# Side-chain changes in a minibinder against a FeoA-like protein

The target was the ferrous iron transporter FeoA-like domain-containing protein from the Terrabacteria group.

Target sequence: MTLDELPRSGRAMVTGLDASGAARRRLMDLGVLPGVEVTAEGTSPLGDPTAYRVRDTVIALRRVQARGIHVVLWGER

Starting binder sequence: GEYEEEEEEKRAKEAAKYFREAAKDVPGAASVYVEKGNVVLEMVDGKKYTVEPFFTPEEIKRFIELVKELVEEEEQ

The predicted pose of the binder on its target:
Amino acid sequence: MTLDELPRSGRAMVTGLDASGAARRRLMDLGVLPGVEVTAEGTSPLGDPTAYRVRDTVIALRRVQARGIHVVLWGER
Amino acid sequence: GEYEEEEEEKRAKEAAKYFREAAKDVPGAASVYVEKGNVVLEMVDGKKYTVEPFFTPEEIKRFIELVKELVEEEEQ
């Protein structure tokens, strides 16, 4: 699934990024890396941007950015 | 290339300026700075909220409204 499909308060682990070059570097600099936990914190009324907790920060992403971030649901327990 | 890096720096400076102005209304806001080309709002309690340099002023405003809601929820 992709990150934009994660419901509010949902937790997931990043498995991959579609972005390349500078766009990929910027996501990685935000902390979006394979193996990192992401939590959906909330979204704007119009659907952009959405807030995601990654490590010690909450980042803002547009839906088009989040569609390029592949995840699996966190918490098999 | 050089044009992409120059554009990123320009956008980060502009975004930081606007983010700093908008963040004046966020309770507990401590500082706004650029880190690895992204704009970071750091709170007095150490929490961080980060946007990329290419967000428009409107997108930043929308994110600040979310931050205010998130901060308010934690206070309760």

All structures and binding outcomes described here were predicted computationally, and none was measured in an assay.

## The third strand and the loop beyond it

The first candidate changed the binder's phenylalanine 55 to tyrosine, and predicted affinity decreased. Phe55, in the loop after the third strand, lay against the target's Pro49, Ala60, Leu61 and Arg62. Tyrosine added hydrogen bonds to the target backbone from Ala60 to Arg62 but no longer packed against Leu61. Those bonds may not have repaid the cost of burying a hydroxyl group. The starting design remained the template, the best design so far, on which each new candidate was built and against which it was judged.

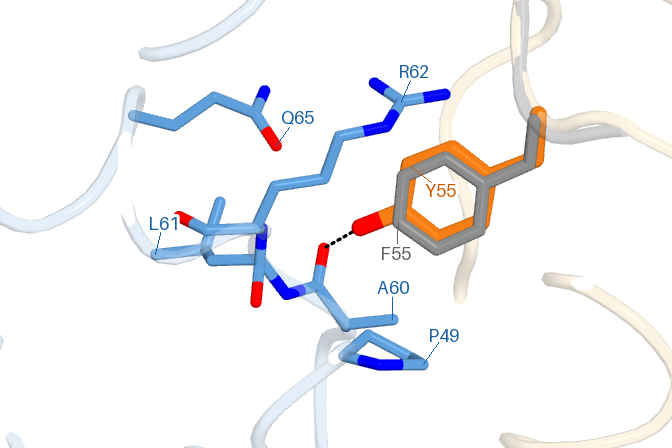
Phenylalanine 55 to tyrosine, with the old side chain in gray, the new one in orange, and target residues Pro49, Ala60, Leu61, Arg62 and Gln65 in blue. Dashes in these pictures mark polar contacts in a single prediction; the text follows the consensus of the predictions, so the two can differ.

Changing tyrosine 49 to phenylalanine, in the binder's third strand, left predicted affinity about the same. Either ring rested on the target's Val58, which suggested that the hydroxyl contributed little to this hydrophobic contact. The template kept Tyr49.

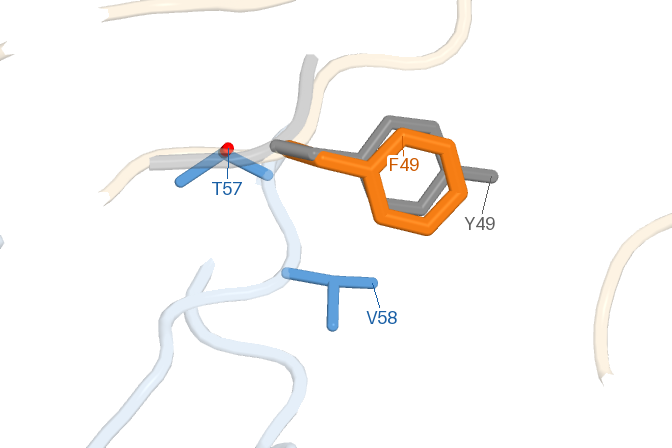
Tyrosine 49 to phenylalanine, beside the target's Thr57 and Val58.

## The faces of the two helices

In the binder's second helix, leucine 66 to isoleucine was computed to be neutral and was not adopted. Leucine lay over the target's Gly42 and Thr43, and isoleucine kept that footing while also reaching target Ala51. The two aliphatic side chains, equal in size, appeared to serve this surface equally well.

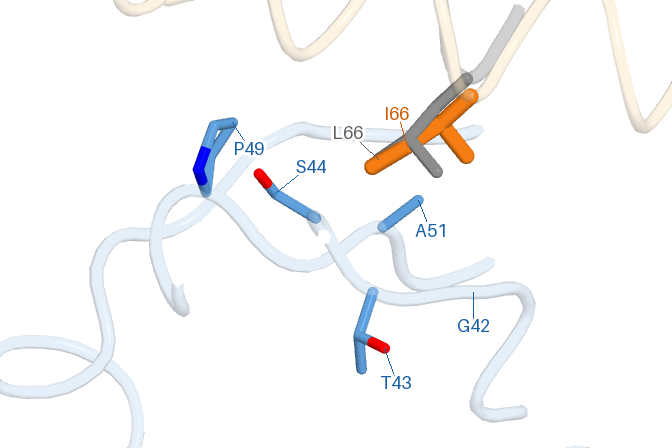
Leucine 66 to isoleucine, with the target's Gly42, Thr43, Ser44 and Ala51.

The next candidate changed arginine 62 to methionine in the same helix, with no appreciable effect on predicted affinity. The binder's arginine had hydrogen-bonded to the backbone of target Asp48 and leaned on Pro49, whereas methionine settled against Ser44 and Pro45 of that target loop. New packing plausibly offset the lost contacts. Arginine stayed in the template.

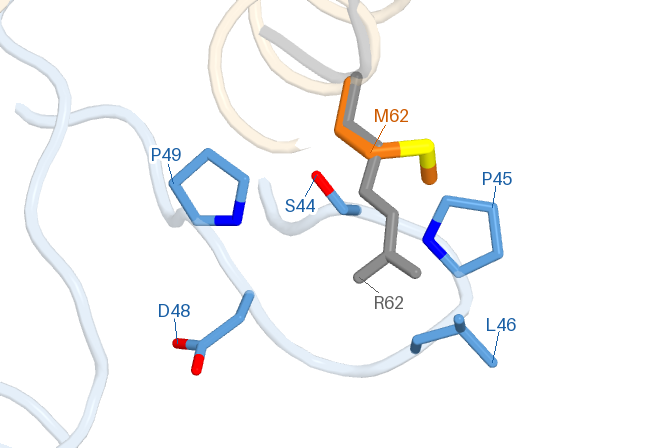
Binder arginine 62 to methionine, along the target's Ser44, Pro45, Leu46, Asp48 and Pro49.

With glutamate 8 to tyrosine, in the binder's first helix, predicted affinity was essentially unchanged. Salt bridges to the target's Arg25 and Arg26 gave way to packing against Arg26. Aromatic rings often lie well against arginine, and this may have compensated for the missing charge. The change was not carried forward.

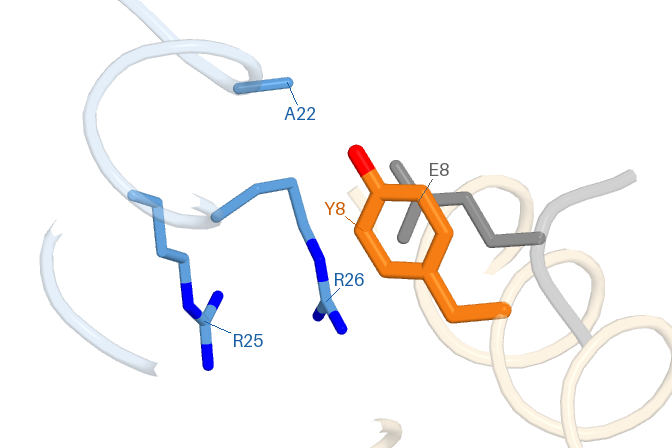
Glutamate 8 to tyrosine, near the target's Ala22, Arg25 and Arg26.

Back in the second helix, leucine 66 to tyrosine was computed to be unfavorable. Tyrosine gave up the packing on target Gly42 and Thr43, instead touching Ala51 and hydrogen-bonding to the backbone of Glu41. Along the binder helix, Phe63, Leu70 and Glu73 lost their contacts with the target's Ala51, Glu41 and Arg8, respectively. Since isoleucine had been tolerated, the likely difficulty was a ring too bulky to let the helix sit as before. Leu66 was retained.

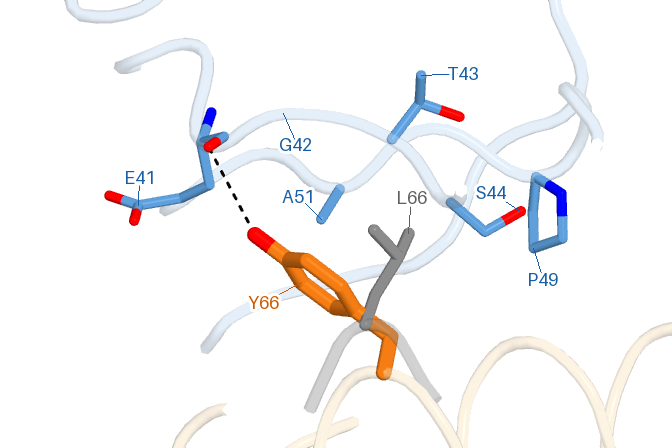
Leucine 66 to tyrosine, among the target's Glu41, Gly42, Thr43 and Ala51.

## The paired strands and the surrounding arginines

Changing the binder's tyrosine 49 to isoleucine decreased predicted affinity sharply, and the candidate was set aside. Isoleucine still touched the target's Val58, and the binder even gained a backbone hydrogen bond from Lys48 to target Asp56 and a salt bridge from Glu74 to target Arg53. The contacts therefore did not explain the loss. Given the tolerance of phenylalanine, an aromatic ring may have been needed to fill this space or support the binder's fold.

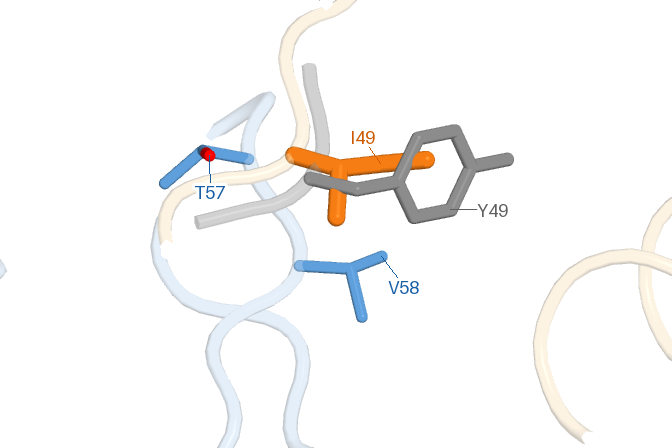
Tyrosine 49 to isoleucine, next to the target's Thr57 and Val58.

Glutamate 52 to aspartate, in the loop after the binder's third strand, was computed to be favorable. The shorter side chain kept the salt bridge to target Arg62 and the hydrogen bond to target Gln65, but released target Arg26. The binder's Asn38 now packed against that arginine and hydrogen-bonded to its backbone, while binder Phe63 reached target Pro49. Shortening the acid may have allowed a closer fit nearby. This candidate became the template.

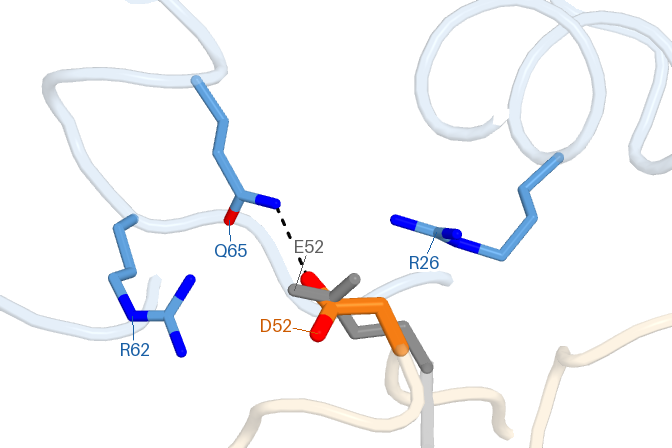
Glutamate 52 to aspartate, with the target's Arg26, Arg62 and Gln65.

Near the end of the binder's second helix, glutamate 73 to aspartate left predicted affinity about level with that of the new template. Glutamate had formed a salt bridge with the target's Arg8, whereas aspartate made no lasting contact. The bridge was apparently worth little, as is common for ion pairs exposed to water. Glu73 stayed.

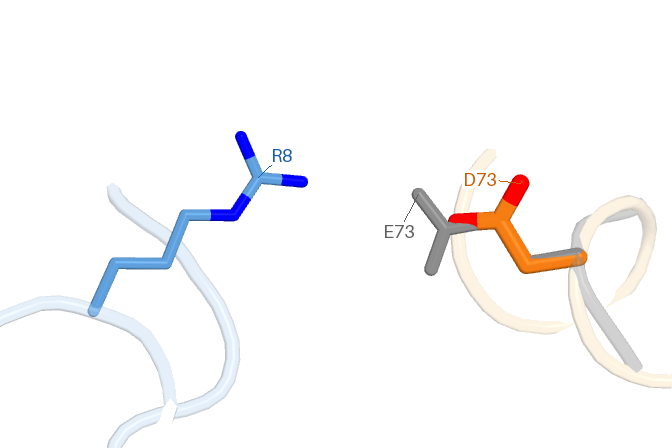
Glutamate 73 to aspartate, shown with the target's Arg8.

When the third strand was changed from threonine 50 to alanine, predicted affinity increased. Both residues packed against the target's Leu30 and made backbone hydrogen bonds with its Val58 and Ala60, pairing the binder's strand with the target's. Elsewhere, binder Phe63 lost its contact with target Pro49, so no new interaction accounted for the gain. One possibility was that a methyl group fitted beside Leu30 more easily than a branched, partly polar side chain. Ala50 joined Asp52 in the template.

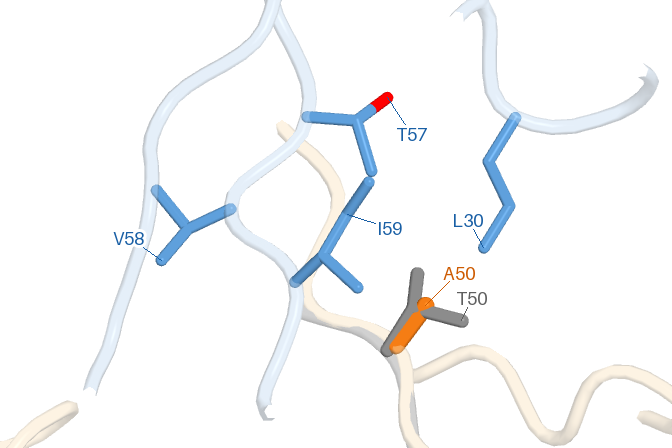
Threonine 50 to alanine, facing the target's Leu30, Thr57, Val58 and Ile59.

## The target's basic helix and the interface rim

Glutamate 8 to aspartate, in the binder's first helix, was computed to be unfavorable. Aspartate kept the salt bridge to target Arg26 but lost that to Arg25, and binder Lys36 also lost its backbone hydrogen bond to Arg25. The missing bridge alone was an incomplete explanation, because tyrosine had been tolerated on the earlier template without any. Reach may have mattered more than charge, aspartate being the shortest of the three residues. The template kept Glu8.

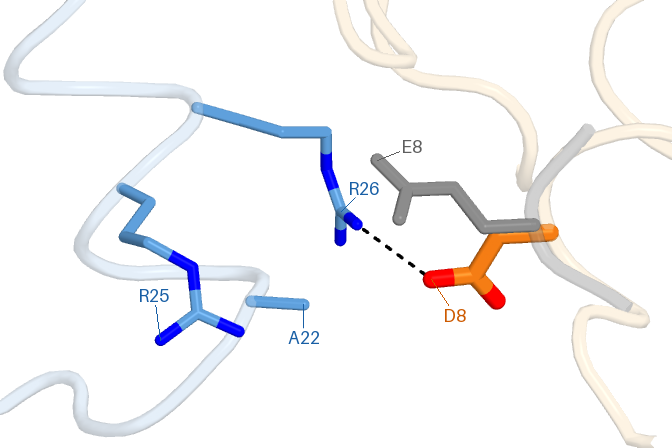
Glutamate 8 to aspartate, opposite the target's Ala22, Arg25 and Arg26.

A change of phenylalanine 54 to aspartate, in the loop after the third strand, made little difference to predicted affinity and was not kept. The backbone hydrogen bond to target Arg62 persisted, and aspartate added a salt bridge to target Arg26. However, the binder's Arg11 now lay close to Arg26 as well, and repulsion between these positive charges may have cancelled the benefit.

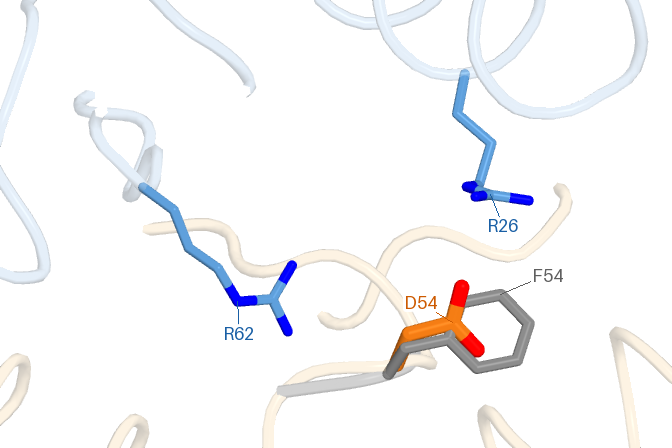
Phenylalanine 54 to aspartate, with the target's Arg26 and Arg62.

Lysine 47 to valine, in the binder's third strand, was computed to be neutral. Lysine only grazed the target's Asp56, and valine made similarly marginal contact with Asp56 and Arg53. The position seemed too peripheral for its charge to matter, and the template was unaltered.

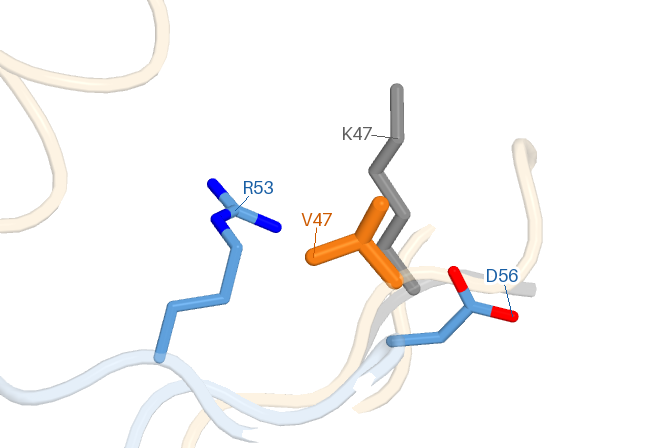
Lysine 47 to valine, near the target's Arg53 and Asp56.

Changing glutamate 5 to arginine reversed a charge in the binder's first helix, and predicted affinity held steady. Neither residue engaged the target consistently, which probably explained the indifference. Glu5 was retained.

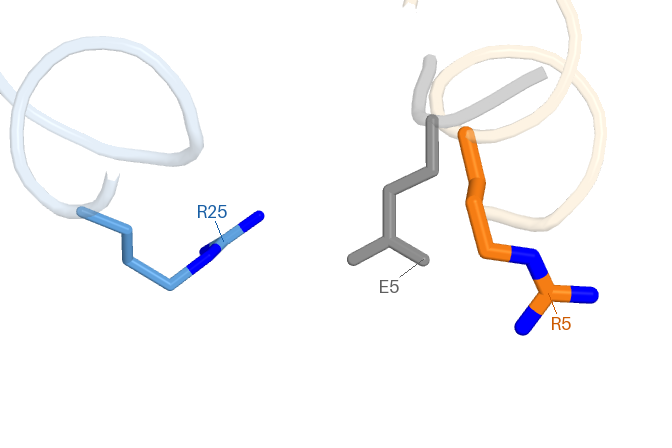
Glutamate 5 to arginine, shown with the target's Arg25.

In the binder's second strand, asparagine 38 to leucine was computed to be strongly unfavorable. Asparagine had hydrogen-bonded to the backbone of target Arg26 and nestled against Arg26 and Leu30. Leucine, similar in size but unable to make that bond, lay against target Asp29 and Leu30 instead. The binder also lost the hydrogen bond from Lys36 to target Arg25, the packing of Ala50 on target Leu30, and the salt bridge from Asp52 to target Arg62. New packing by binder Lys36 and Phe54 did not compensate. The amide appeared to position this whole region against the target helix, and Asn38 stayed.

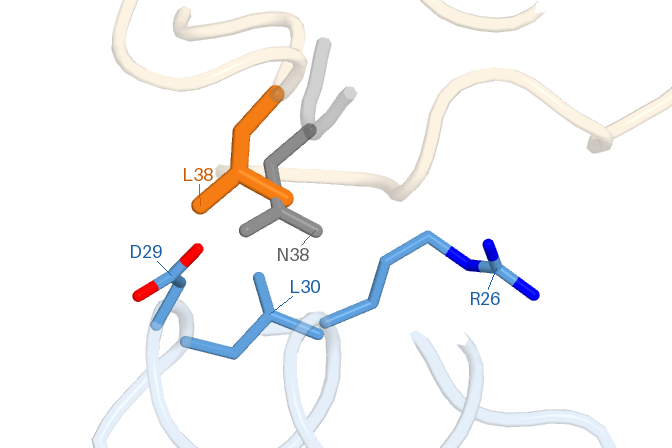
Asparagine 38 to leucine, against the target's Arg26, Asp29 and Leu30.

With glutamate 72 to lysine, in the binder's second helix, predicted affinity stayed about the same. Neither side chain held a contact with the target. Binder Phe63 regained its packing on target Pro49, a contact that had come and gone without tracking the outcomes. The change was not adopted.

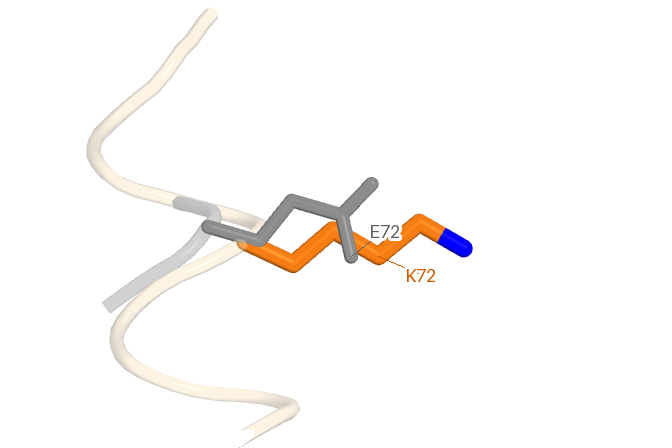
Glutamate 72 to lysine, with no target residue near enough to be drawn.

Lysine 47 to arginine, in the third strand, was computed to be neither favorable nor unfavorable. Like lysine, arginine merely brushed the target's Asp56, and the larger cationic group formed no salt bridge. Together with the valine result, this suggested a permissive position. Lys47 remained.

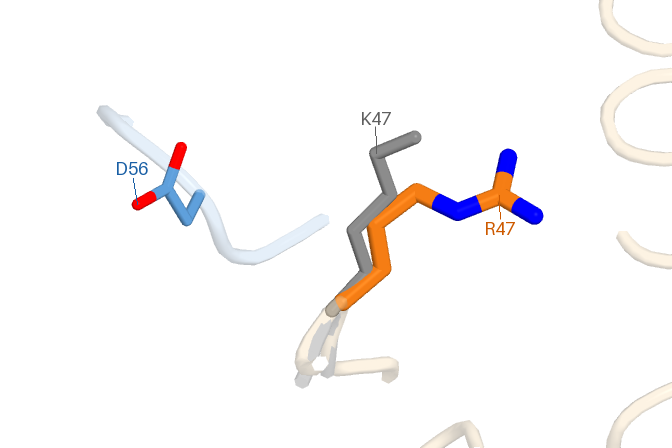
Lysine 47 to arginine, beside the target's Asp56.

## The interface as a whole

The best design combined glutamate 52 to aspartate with threonine 50 to alanine. Its predicted affinity was far higher than that of the starting binder, and its interface was modelled with confidence.

Final binder sequence: GEYEEEEEEKRAKEAAKYFREAAKDVPGAASVYVEKGNVVLEMVDGKKYAVDPFFTPEEIKRFIELVKELVEEEEQ

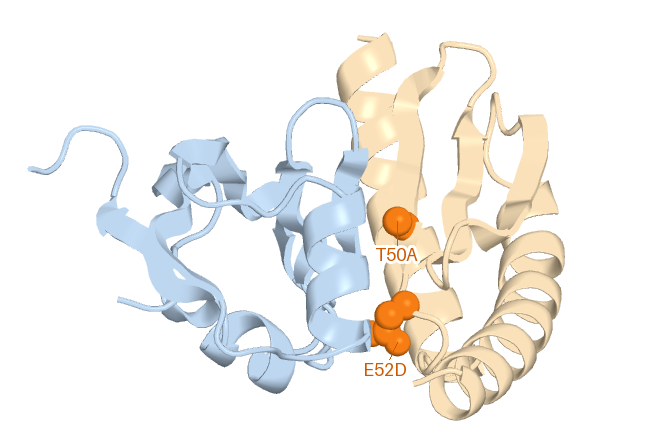
The whole final complex, with the target in pale blue, the binder in pale orange, and the side chains that differ from the start as orange spheres.

The predictions favored a binder whose third strand paired, through the backbones of residues 48 and 50, with the target's Asp56, Val58 and Ala60. On that strand they preferred an aromatic ring at 49, over target Val58, and a small alanine at 50, against target Leu30. Nearby, they favored a hydrogen-bonding asparagine at 38 for the backbone of target Arg26, and a short acid at 52 for target Arg62 and Gln65. Position 8 was best served by a side chain with reach, either glutamate or tyrosine. The favored hydrophobic contacts were phenylalanine at 55 and leucine or isoleucine at 66. Binder Phe63 also covered the target strand, but was never varied.

The changes to avoid, according to the predictions, were above all leucine at 38 and isoleucine at 49, followed by tyrosine at 55 or 66 and aspartate at 8. Those tried at binder positions 5, 47, 54, 62, 72 and 73 made little difference. An added hydrogen bond or salt bridge did not reliably increase predicted affinity, and both gains came from smaller side chains in or beside the paired strand.